Interviewer: The target is a type II toxin-antitoxin system mRNA interferase toxin of the RelE/StbE family, from Bacteria candidate phyla.

Target sequence: MRISKIHYTSRFIKDFKKMQKNKQKIAIIREKIFRNNCFDSRLKTHKLTGSLKDYWAFSVTHSERILFRFINEKEVIFYKIGTHEIYK

Starting minibinder: MEEESEGMTEELKEHDEKNAKLQAFLRELIRKNPNISKEEARRELEKFKKENPELKEIQIQGLIDGMDLIKEEMRQ

In silico complex, binder last:
């Protein structure tokens, strides 16, 4: 499923800018894959449960993830990027 | 921008094609049975993967989680 628009929160931008340059580069590559097909299995895209209902995540590295939501089938909001603490 | 992202590697292209094949199969299941459940779709996708061994490593959980979004996109 192709994504045509990605919105970024101020928190996401702040967390992204703090990342090491090599991890930023990986995140940019993973976003390109996500735009082409957000359900690409390489991303391990999945819906969250419990207190994070309606939130989703996909993998950037083995430890970093992007927390996001769908606005509709074509648009998403990226809320956070980082390790497991993004779920708190 | 110094990566070879525009000339996507052959492995990346093959992976894109495999994911697209599974999504197309799911869209056809929905077209034939708009009320198909996630459980039924999962069974059919797993059967399809067994019939297509090159798809064995492709995880389907994201497609199952996203079925309602895919159905909505198909209605457009």
């Amino acid at each position: 499923m192709r994504i045509s628009k990605i919105h970024y929160t101020s928190r996401f931008i702040k967390d992204f800018k703090k990342m090491q340059k090599n991890k930023q580069k990986i995140a940019i590559i993973r976003e390109k894959i996500f735009r082409n097909n957000c359900f690409d299995s390489r991303l391990k895209t999945h819906k969250l449960t419990g207190s994070l209902k309606d939130y989703w995540a996909f993998s950037v590295t083995h430890s970093e993830r992007i927390l996001f939501r769908f606005i509709n089938e074509k648009e998403v909001i990226f809320y956070k990027i980082g390790t497991h603490e993004i779920y708190k | 921008m110094e990566e070879e992202s525009e000339g996507m590697t052959e492995e990346l292209k093959e992976h894109d094609e495999k994911n697209a094949k599974l999504q197309a199969f799911l869209r056809e299941l929905i077209r034939k049975n708009p009320n198909i459940s996630k459980e039924e779709a999962r069974r059919e996708l797993e059967k399809f993967k067994k019939e297509n061994p090159e798809l064995k490593e492709i995880q389907i959980q994201g497609l199952i989680d996203g079925m309602d979004l895919i159905k909505e996109e198909m209605r457009q």

All structures and outcomes here are computed, not measured by experiment.

The first trial puts Glu3Tyr/Asp16Tyr into the binder's first and second helices. Explain what that does to binding.

Designer: The starting design has no reliable pose, so its contacts are unknown. The pair is predicted to impair binding and is dropped. The variant cannot be placed reliably either, so contacts offer no explanation.

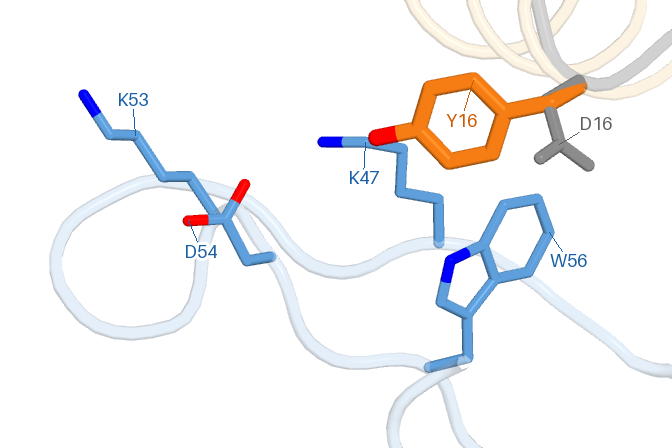
Asp16Tyr near target Lys47, Lys53, Asp54 and Trp56, with the old binder laid onto the new pose, the old side chain gray, the new one orange and target residues blue. The close-ups each come from a single predicted structure, whose polar contacts are dashed; only those that persist from model to model count as bonds in the text.

Interviewer: Imagine the starting design with only Gln59Lys, in a binder loop. How would its affinity compare?

Designer: Predicted affinity is higher, making this the best design so far. A credible pose appears, with Lys59 grazing target Ser41, though so light a contact hardly explains the gain.

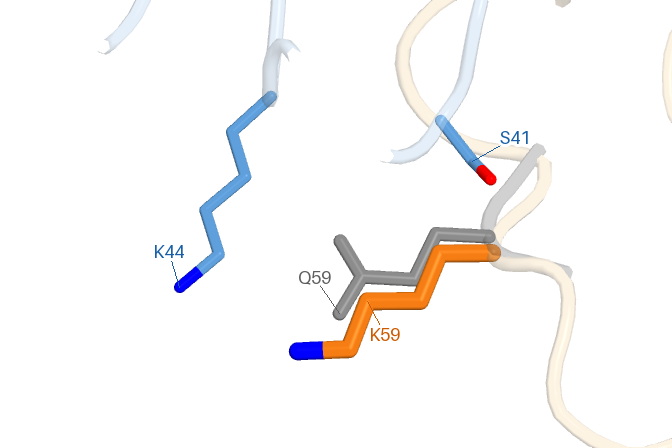
Gln59Lys beside target Ser41 and Lys44.

Interviewer: In that pose, binder Asp16 forms a salt bridge with target Arg42 but lies near the like charge of target Asp40. What happens with Asp16Glu?

Designer: Modelled binding gets much weaker, so Asp16 stays. The pose becomes uncertain, perhaps because lengthening the side chain disturbs a salt bridge that this design depends on.

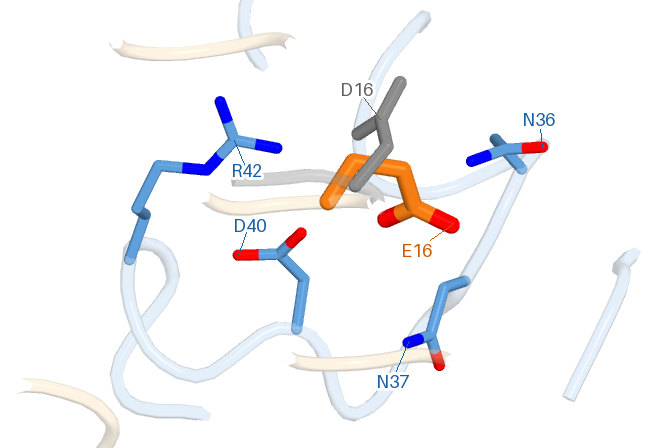
Asp16Glu laid onto the earlier pose, near target Asn36, Asn37, Asp40 and Arg42.

Interviewer: Leu63, in the binder's fourth helix, lightly touches target Phe39. Does binding survive Leu63Ala intact?

Designer: No, it is predicted to weaken sharply, and Leu63 stays. No dependable pose remains. Alanine is probably too short to provide hydrophobic contact with that aromatic ring.

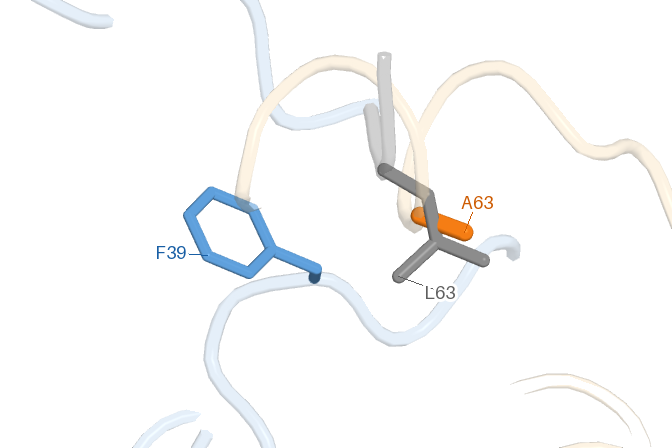
Leu63Ala laid onto the earlier pose, beside target Phe39.

Interviewer: Binder Glu73, also in the fourth helix, rests against the target's Met1 and Glu73. How does Glu73Arg compare with the best design so far?

Designer: It falls short in predicted affinity and is set aside. Arginine facing a glutamate sounds favorable, but the variant has no trustworthy pose to show why it loses.

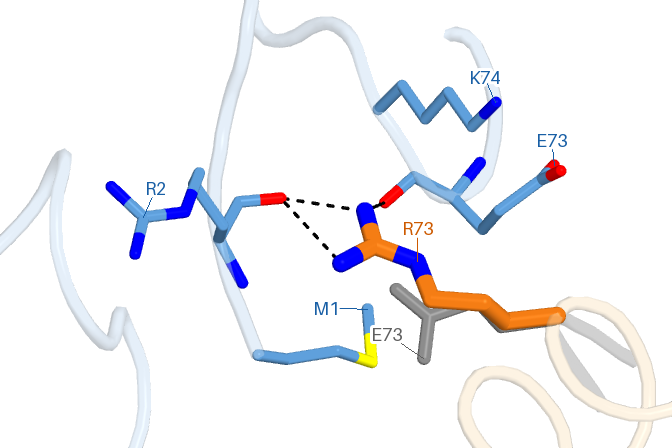
Binder Glu73Arg near target Met1, Arg2, Glu73 and Lys74.

Interviewer: Leu12, in the binder's second helix, just brushes target Arg42. Give a verdict on Leu12Asp: tighter, looser or the same?

Designer: Much tighter in the prediction, and it is carried forward. Asp12 forms a salt bridge with target Arg42. A carboxylate likely suits that positive side chain far better than a marginal hydrophobic contact does.

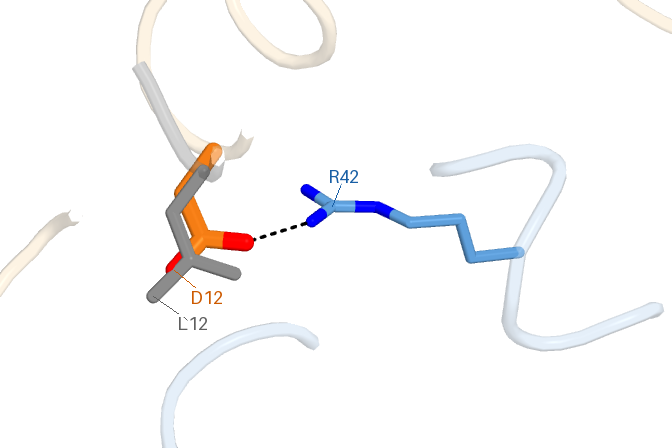
Leu12Asp beside target Arg42.

Interviewer: One turn along, binder His15 lies against the same arginine. Explain what His15Thr does.

Designer: It impairs predicted binding, so His15 stays. Threonine still contacts target Arg42, and binder Asn19 gains a hydrogen bond to target Asp40, so the contacts leave the loss unexplained. Possibly histidine's flat ring fits against arginine better.

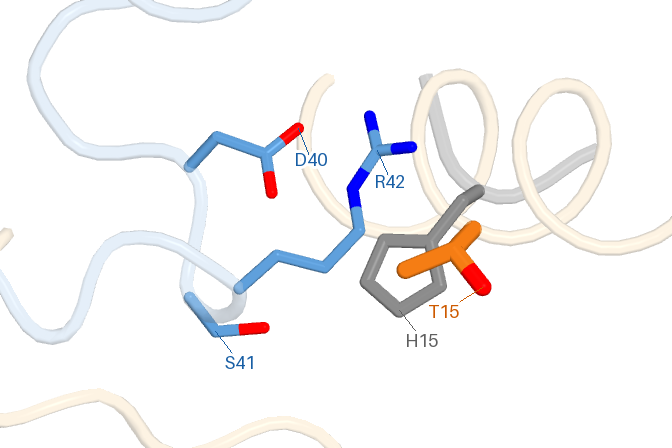
His15Thr near target Asp40, Ser41 and Arg42.

Interviewer: Imagine His15Phe instead, offering target Arg42 a different ring. How would affinity compare?

Designer: Computed affinity is far lower, and the change is dropped. The binder has no settled placement. A ring alone seems insufficient, and histidine's size or polar nitrogens may matter too.

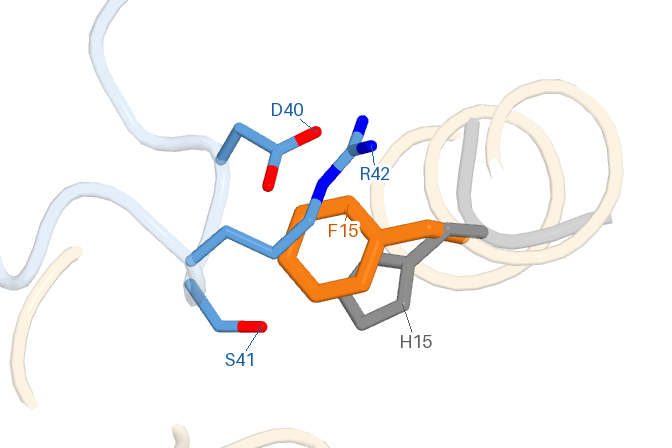
His15Phe laid onto the earlier pose, near target Asp40, Ser41 and Arg42.

Interviewer: Binder Asp16 still bridges to target Arg42, close to target Asp40. What happens if we go with Asp16Glu now that the binder has Asp12?

Designer: Predicted binding improves, and Glu16 is kept. It touches target Asn36, Asp40 and Arg42 only lightly, losing both the salt bridge and the close approach of like charges. Binder Asn19 gains a hydrogen bond to target Asp40. With Asp12 holding the arginine, the binder can probably afford to trade the old bridge for less repulsion, so the same change fares differently with a different neighbor.

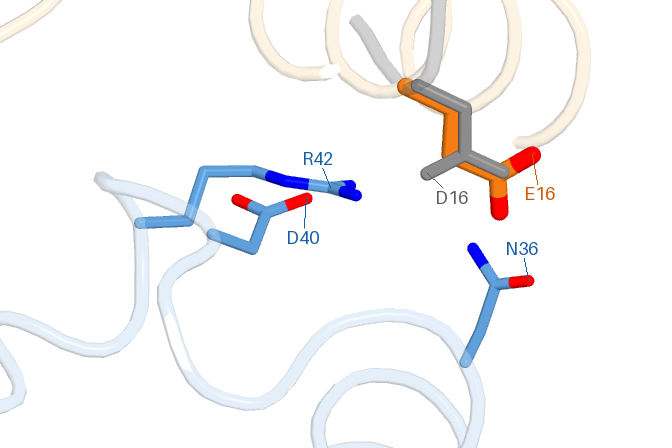
Asp16Glu near target Asn36, Asp40 and Arg42.

Interviewer: Back to binder His15, resting on target Arg42. Does binding survive His15Gln intact?

Designer: No, it weakens greatly in the model, so His15 remains. The pose is no longer reliable. Taken with threonine and phenylalanine, glutamine suggests that this position needs a ring and polarity together.

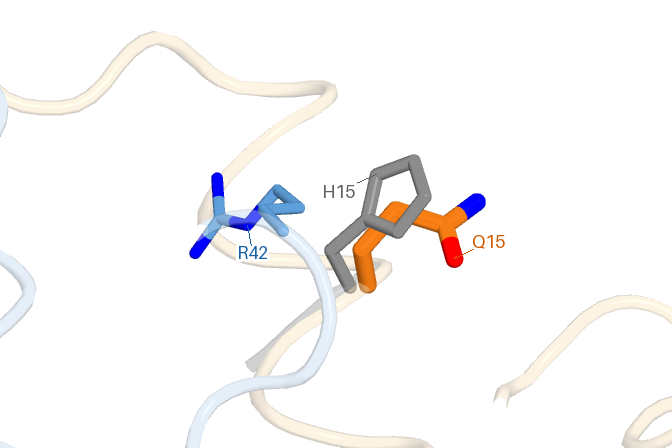
His15Gln laid onto the earlier pose, beside target Arg42.

Interviewer: Leu69, in the binder's fourth helix, nestles against target Met1, Trp56 and Phe70. How does Leu69His compare with the best design so far?

Designer: Its predicted affinity falls far short, and Leu69 stays. Histidine keeps target Met1 and Phe70 but loses Trp56. Binder Leu63 also loses its packing against target Phe39, and binder Asp65 its packing and backbone hydrogen bond with target Lys47. A polar ring in this hydrophobic patch seems to unsettle much of the helix.

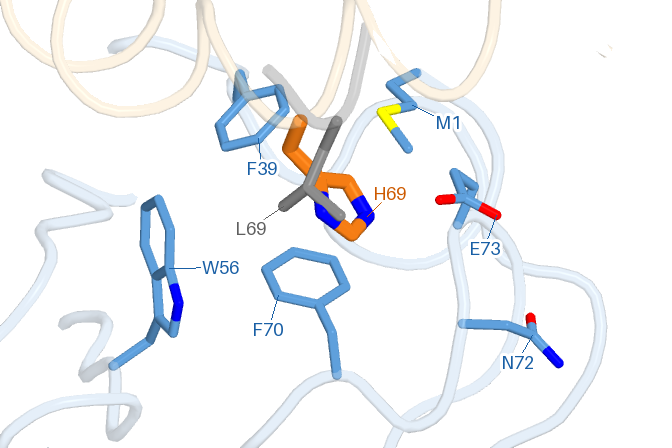
Leu69His among target Met1, Phe39, Trp56, Phe70, Asn72 and Glu73.

Interviewer: Binder Glu73 contacts target Met1 and Glu73, while the binder's terminal Gln76 grazes that same glutamate. Is Glu73Arg/Gln76Asn tighter, looser or the same?

Designer: Looser, by prediction, so neither is kept. Arg73 retains the packing and adds hydrogen bonds to the backbone of target Arg2 and Glu73. Asn76 hydrogen-bonds to target Glu73, which binder Leu69 now contacts too. These additions do not explain the loss, and neither change can be blamed alone, although Glu73Arg also loses by itself in the earlier trial.

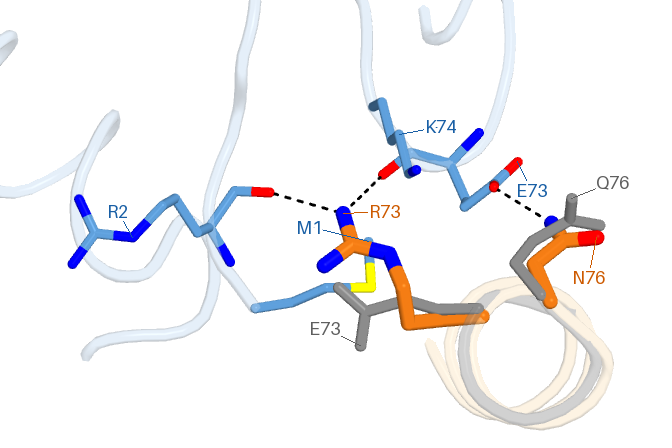
Binder Glu73Arg/Gln76Asn near target Met1, Arg2, Glu73 and Lys74.

Interviewer: Binder Asp12 has its salt bridge with target Arg42. Explain what Asp12Tyr does.

Designer: It severely impairs modelled binding, so Asp12 stays. No convincing pose survives. Tyrosine, like the original leucine, lacks a negative charge, which is probably what this position needs.

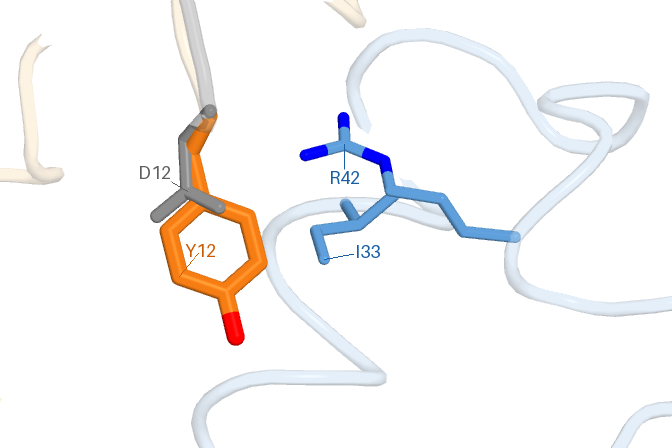
Asp12Tyr near target Ile33 and Arg42.

Interviewer: Gly62, in the binder's fourth helix, skims target Phe39 and Thr45. Imagine a version differing only by Gly62Phe. How would affinity compare?

Designer: It is expected to be far lower, and Gly62 stays. The pose shifts, with Phe62 against target Ser41 and Lys44, and binder Leu69 reaching target Phe39. Binder Leu63 loses its packing there, and binder Asp65 its hold on target Lys47. Glycine's smallness likely lets the helix sit close.

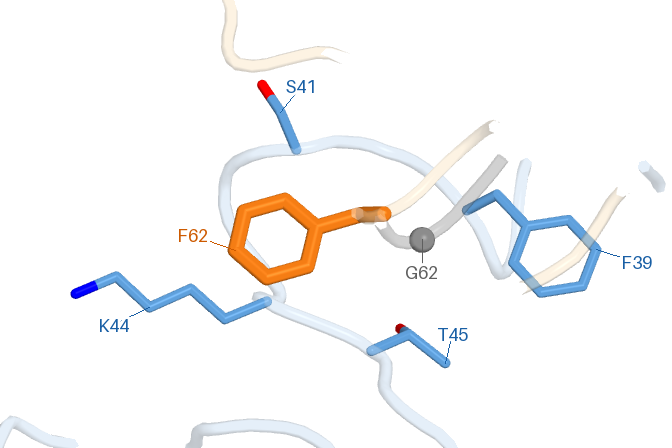
Gly62Phe near target Phe39, Ser41, Lys44 and Thr45.

Interviewer: Gln76, in the binder's tail, makes only glancing contact with target Glu73. What happens with Gln76Tyr?

Designer: Predicted binding gets much weaker, so Gln76 stays. Tyrosine finds no steady contact with the target. Losing such a faint touch does not account for so large a drop.

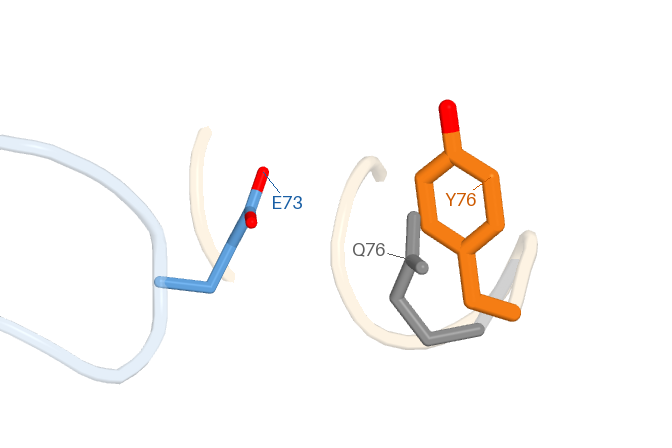
Gln76Tyr near target Glu73.

Interviewer: In the binder's fourth helix, Gln61 has no consistent target contact, and Glu72 sits near the like charge of target Glu73. Does binding survive Gln61Asp/Glu72Lys intact?

Designer: Yes, and it is predicted to improve, so both are carried forward. Asp61 also lacks a steady contact, while Lys72 lies against target Glu73 and binder Gln76 gains a hydrogen bond to that glutamate. Relief of charge repulsion is a plausible reason, but neither change is tested alone.

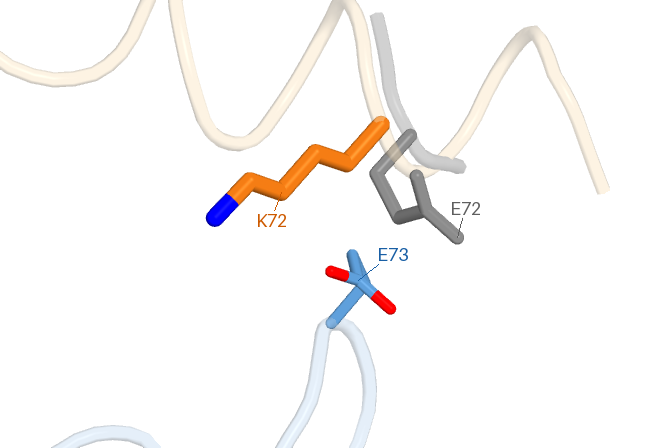
Glu72Lys beside target Glu73.

Interviewer: Asn19, in the binder's second helix, leans on target Asp40 and hydrogen-bonds to the backbone and side chain of target Ser41. How does Asn19Ser compare with the best design so far?

Designer: It falls short in computed affinity, so Asn19 stays. Serine keeps the same kinds of contact, and binder Lys72 gains a salt bridge with target Glu73, so the cause is unclear. Asparagine's longer reach may give better geometry.

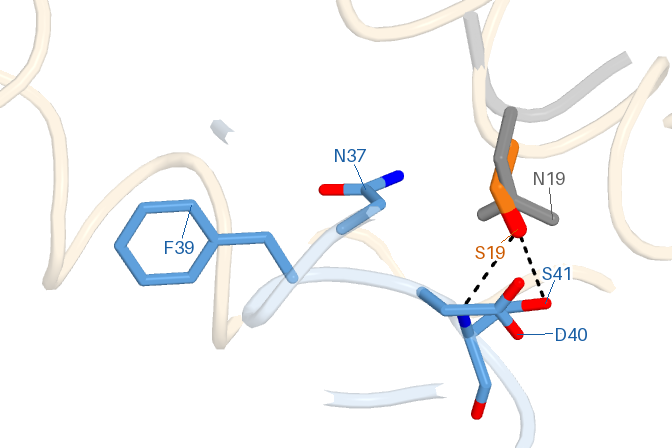
Asn19Ser near target Asn37, Phe39, Asp40 and Ser41.

Interviewer: At that same contact with target Asp40 and Ser41, what is the verdict on Asn19Arg?

Designer: Far looser in the prediction, and it is dropped. The binder cannot be placed with confidence. Despite the nearby negative charge, arginine is probably too long for this site, where serine may be too short.

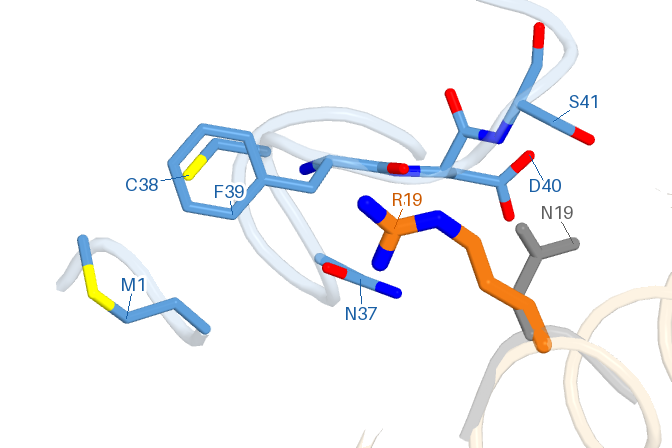
Asn19Arg laid onto the earlier pose, near target Met1, Asn37, Cys38, Phe39, Asp40 and Ser41.

Interviewer: Binder Asp12 pairs with target Arg42, and binder Leu69 sits against target Met1, Trp56 and Phe70. Explain what Asp12Leu/Leu69Lys does.

Designer: It greatly impairs predicted binding, and neither change is kept. There is no reliable pose. Removing a salt bridge and putting a charge into a hydrophobic patch could both hurt, but their shares cannot be separated here.

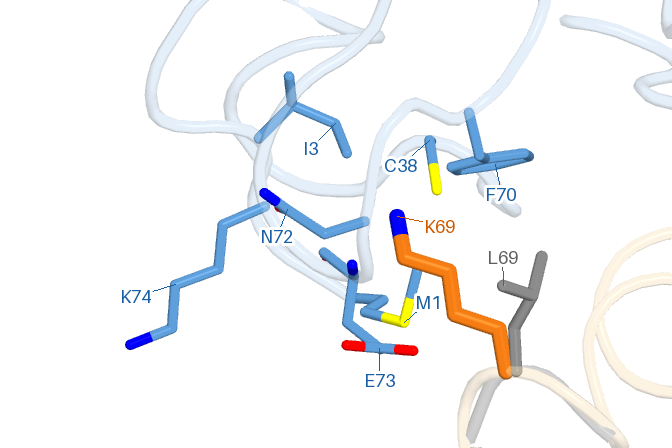
Leu69Lys laid onto the earlier pose, near target Met1, Ile3, Cys38, Phe70, Asn72, Glu73 and Lys74.

Interviewer: Which design is best overall?

Designer: The one carrying Leu12Asp/Asp16Glu/Gln59Lys/Gln61Asp/Glu72Lys. It is predicted to bind far better than the start, with a confidently modelled interface.

Final sequence: MEEESEGMTEEDKEHEEKNAKLQAFLRELIRKNPNISKEEARRELEKFKKENPELKEIKIDGLIDGMDLIKKEMRQ

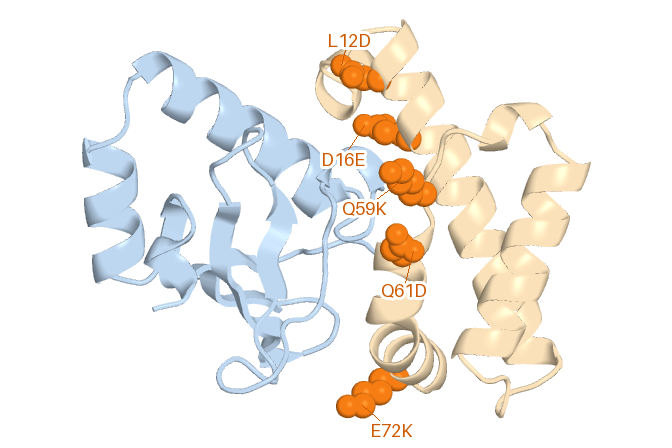
The final complex, with the target pale blue, the binder pale orange and side chains that differ from the start as orange spheres.

Interviewer: What does this target want from a binder?

Designer: The predictions favor a polar second helix and a more hydrophobic fourth. On the binder's second helix, they favor an acidic Asp12 and the polar ring of His15 against target Arg42, with the compact amide of Asn19 at target Asp40 and Ser41. Binder Gln23, never varied, hydrogen-bonds to target Asn37 and the backbone of target Met1. Binder Glu16 is favored only with Asp12 present.

On the binder's fourth helix, hydrophobic Leu63 and Ile70 cover target Phe39, and Leu69 meets target Met1, Trp56 and Phe70. Binder Asp65, untested like Ile70, contacts target Trp56 and hydrogen-bonds to the backbone of target Lys47. Around target Glu73, the favored binder has Lys72, Glu73 and Gln76, and it carries Lys59 in the loop before that helix.

The predictions disfavor bulk at binder position 62, a shortened side chain at 63, polar residues at 69, arginine at 73 and tyrosine at 76. They also argue against losing the charge at 12 or replacing His15 or Asn19, even when a substitute appears to keep the same contacts.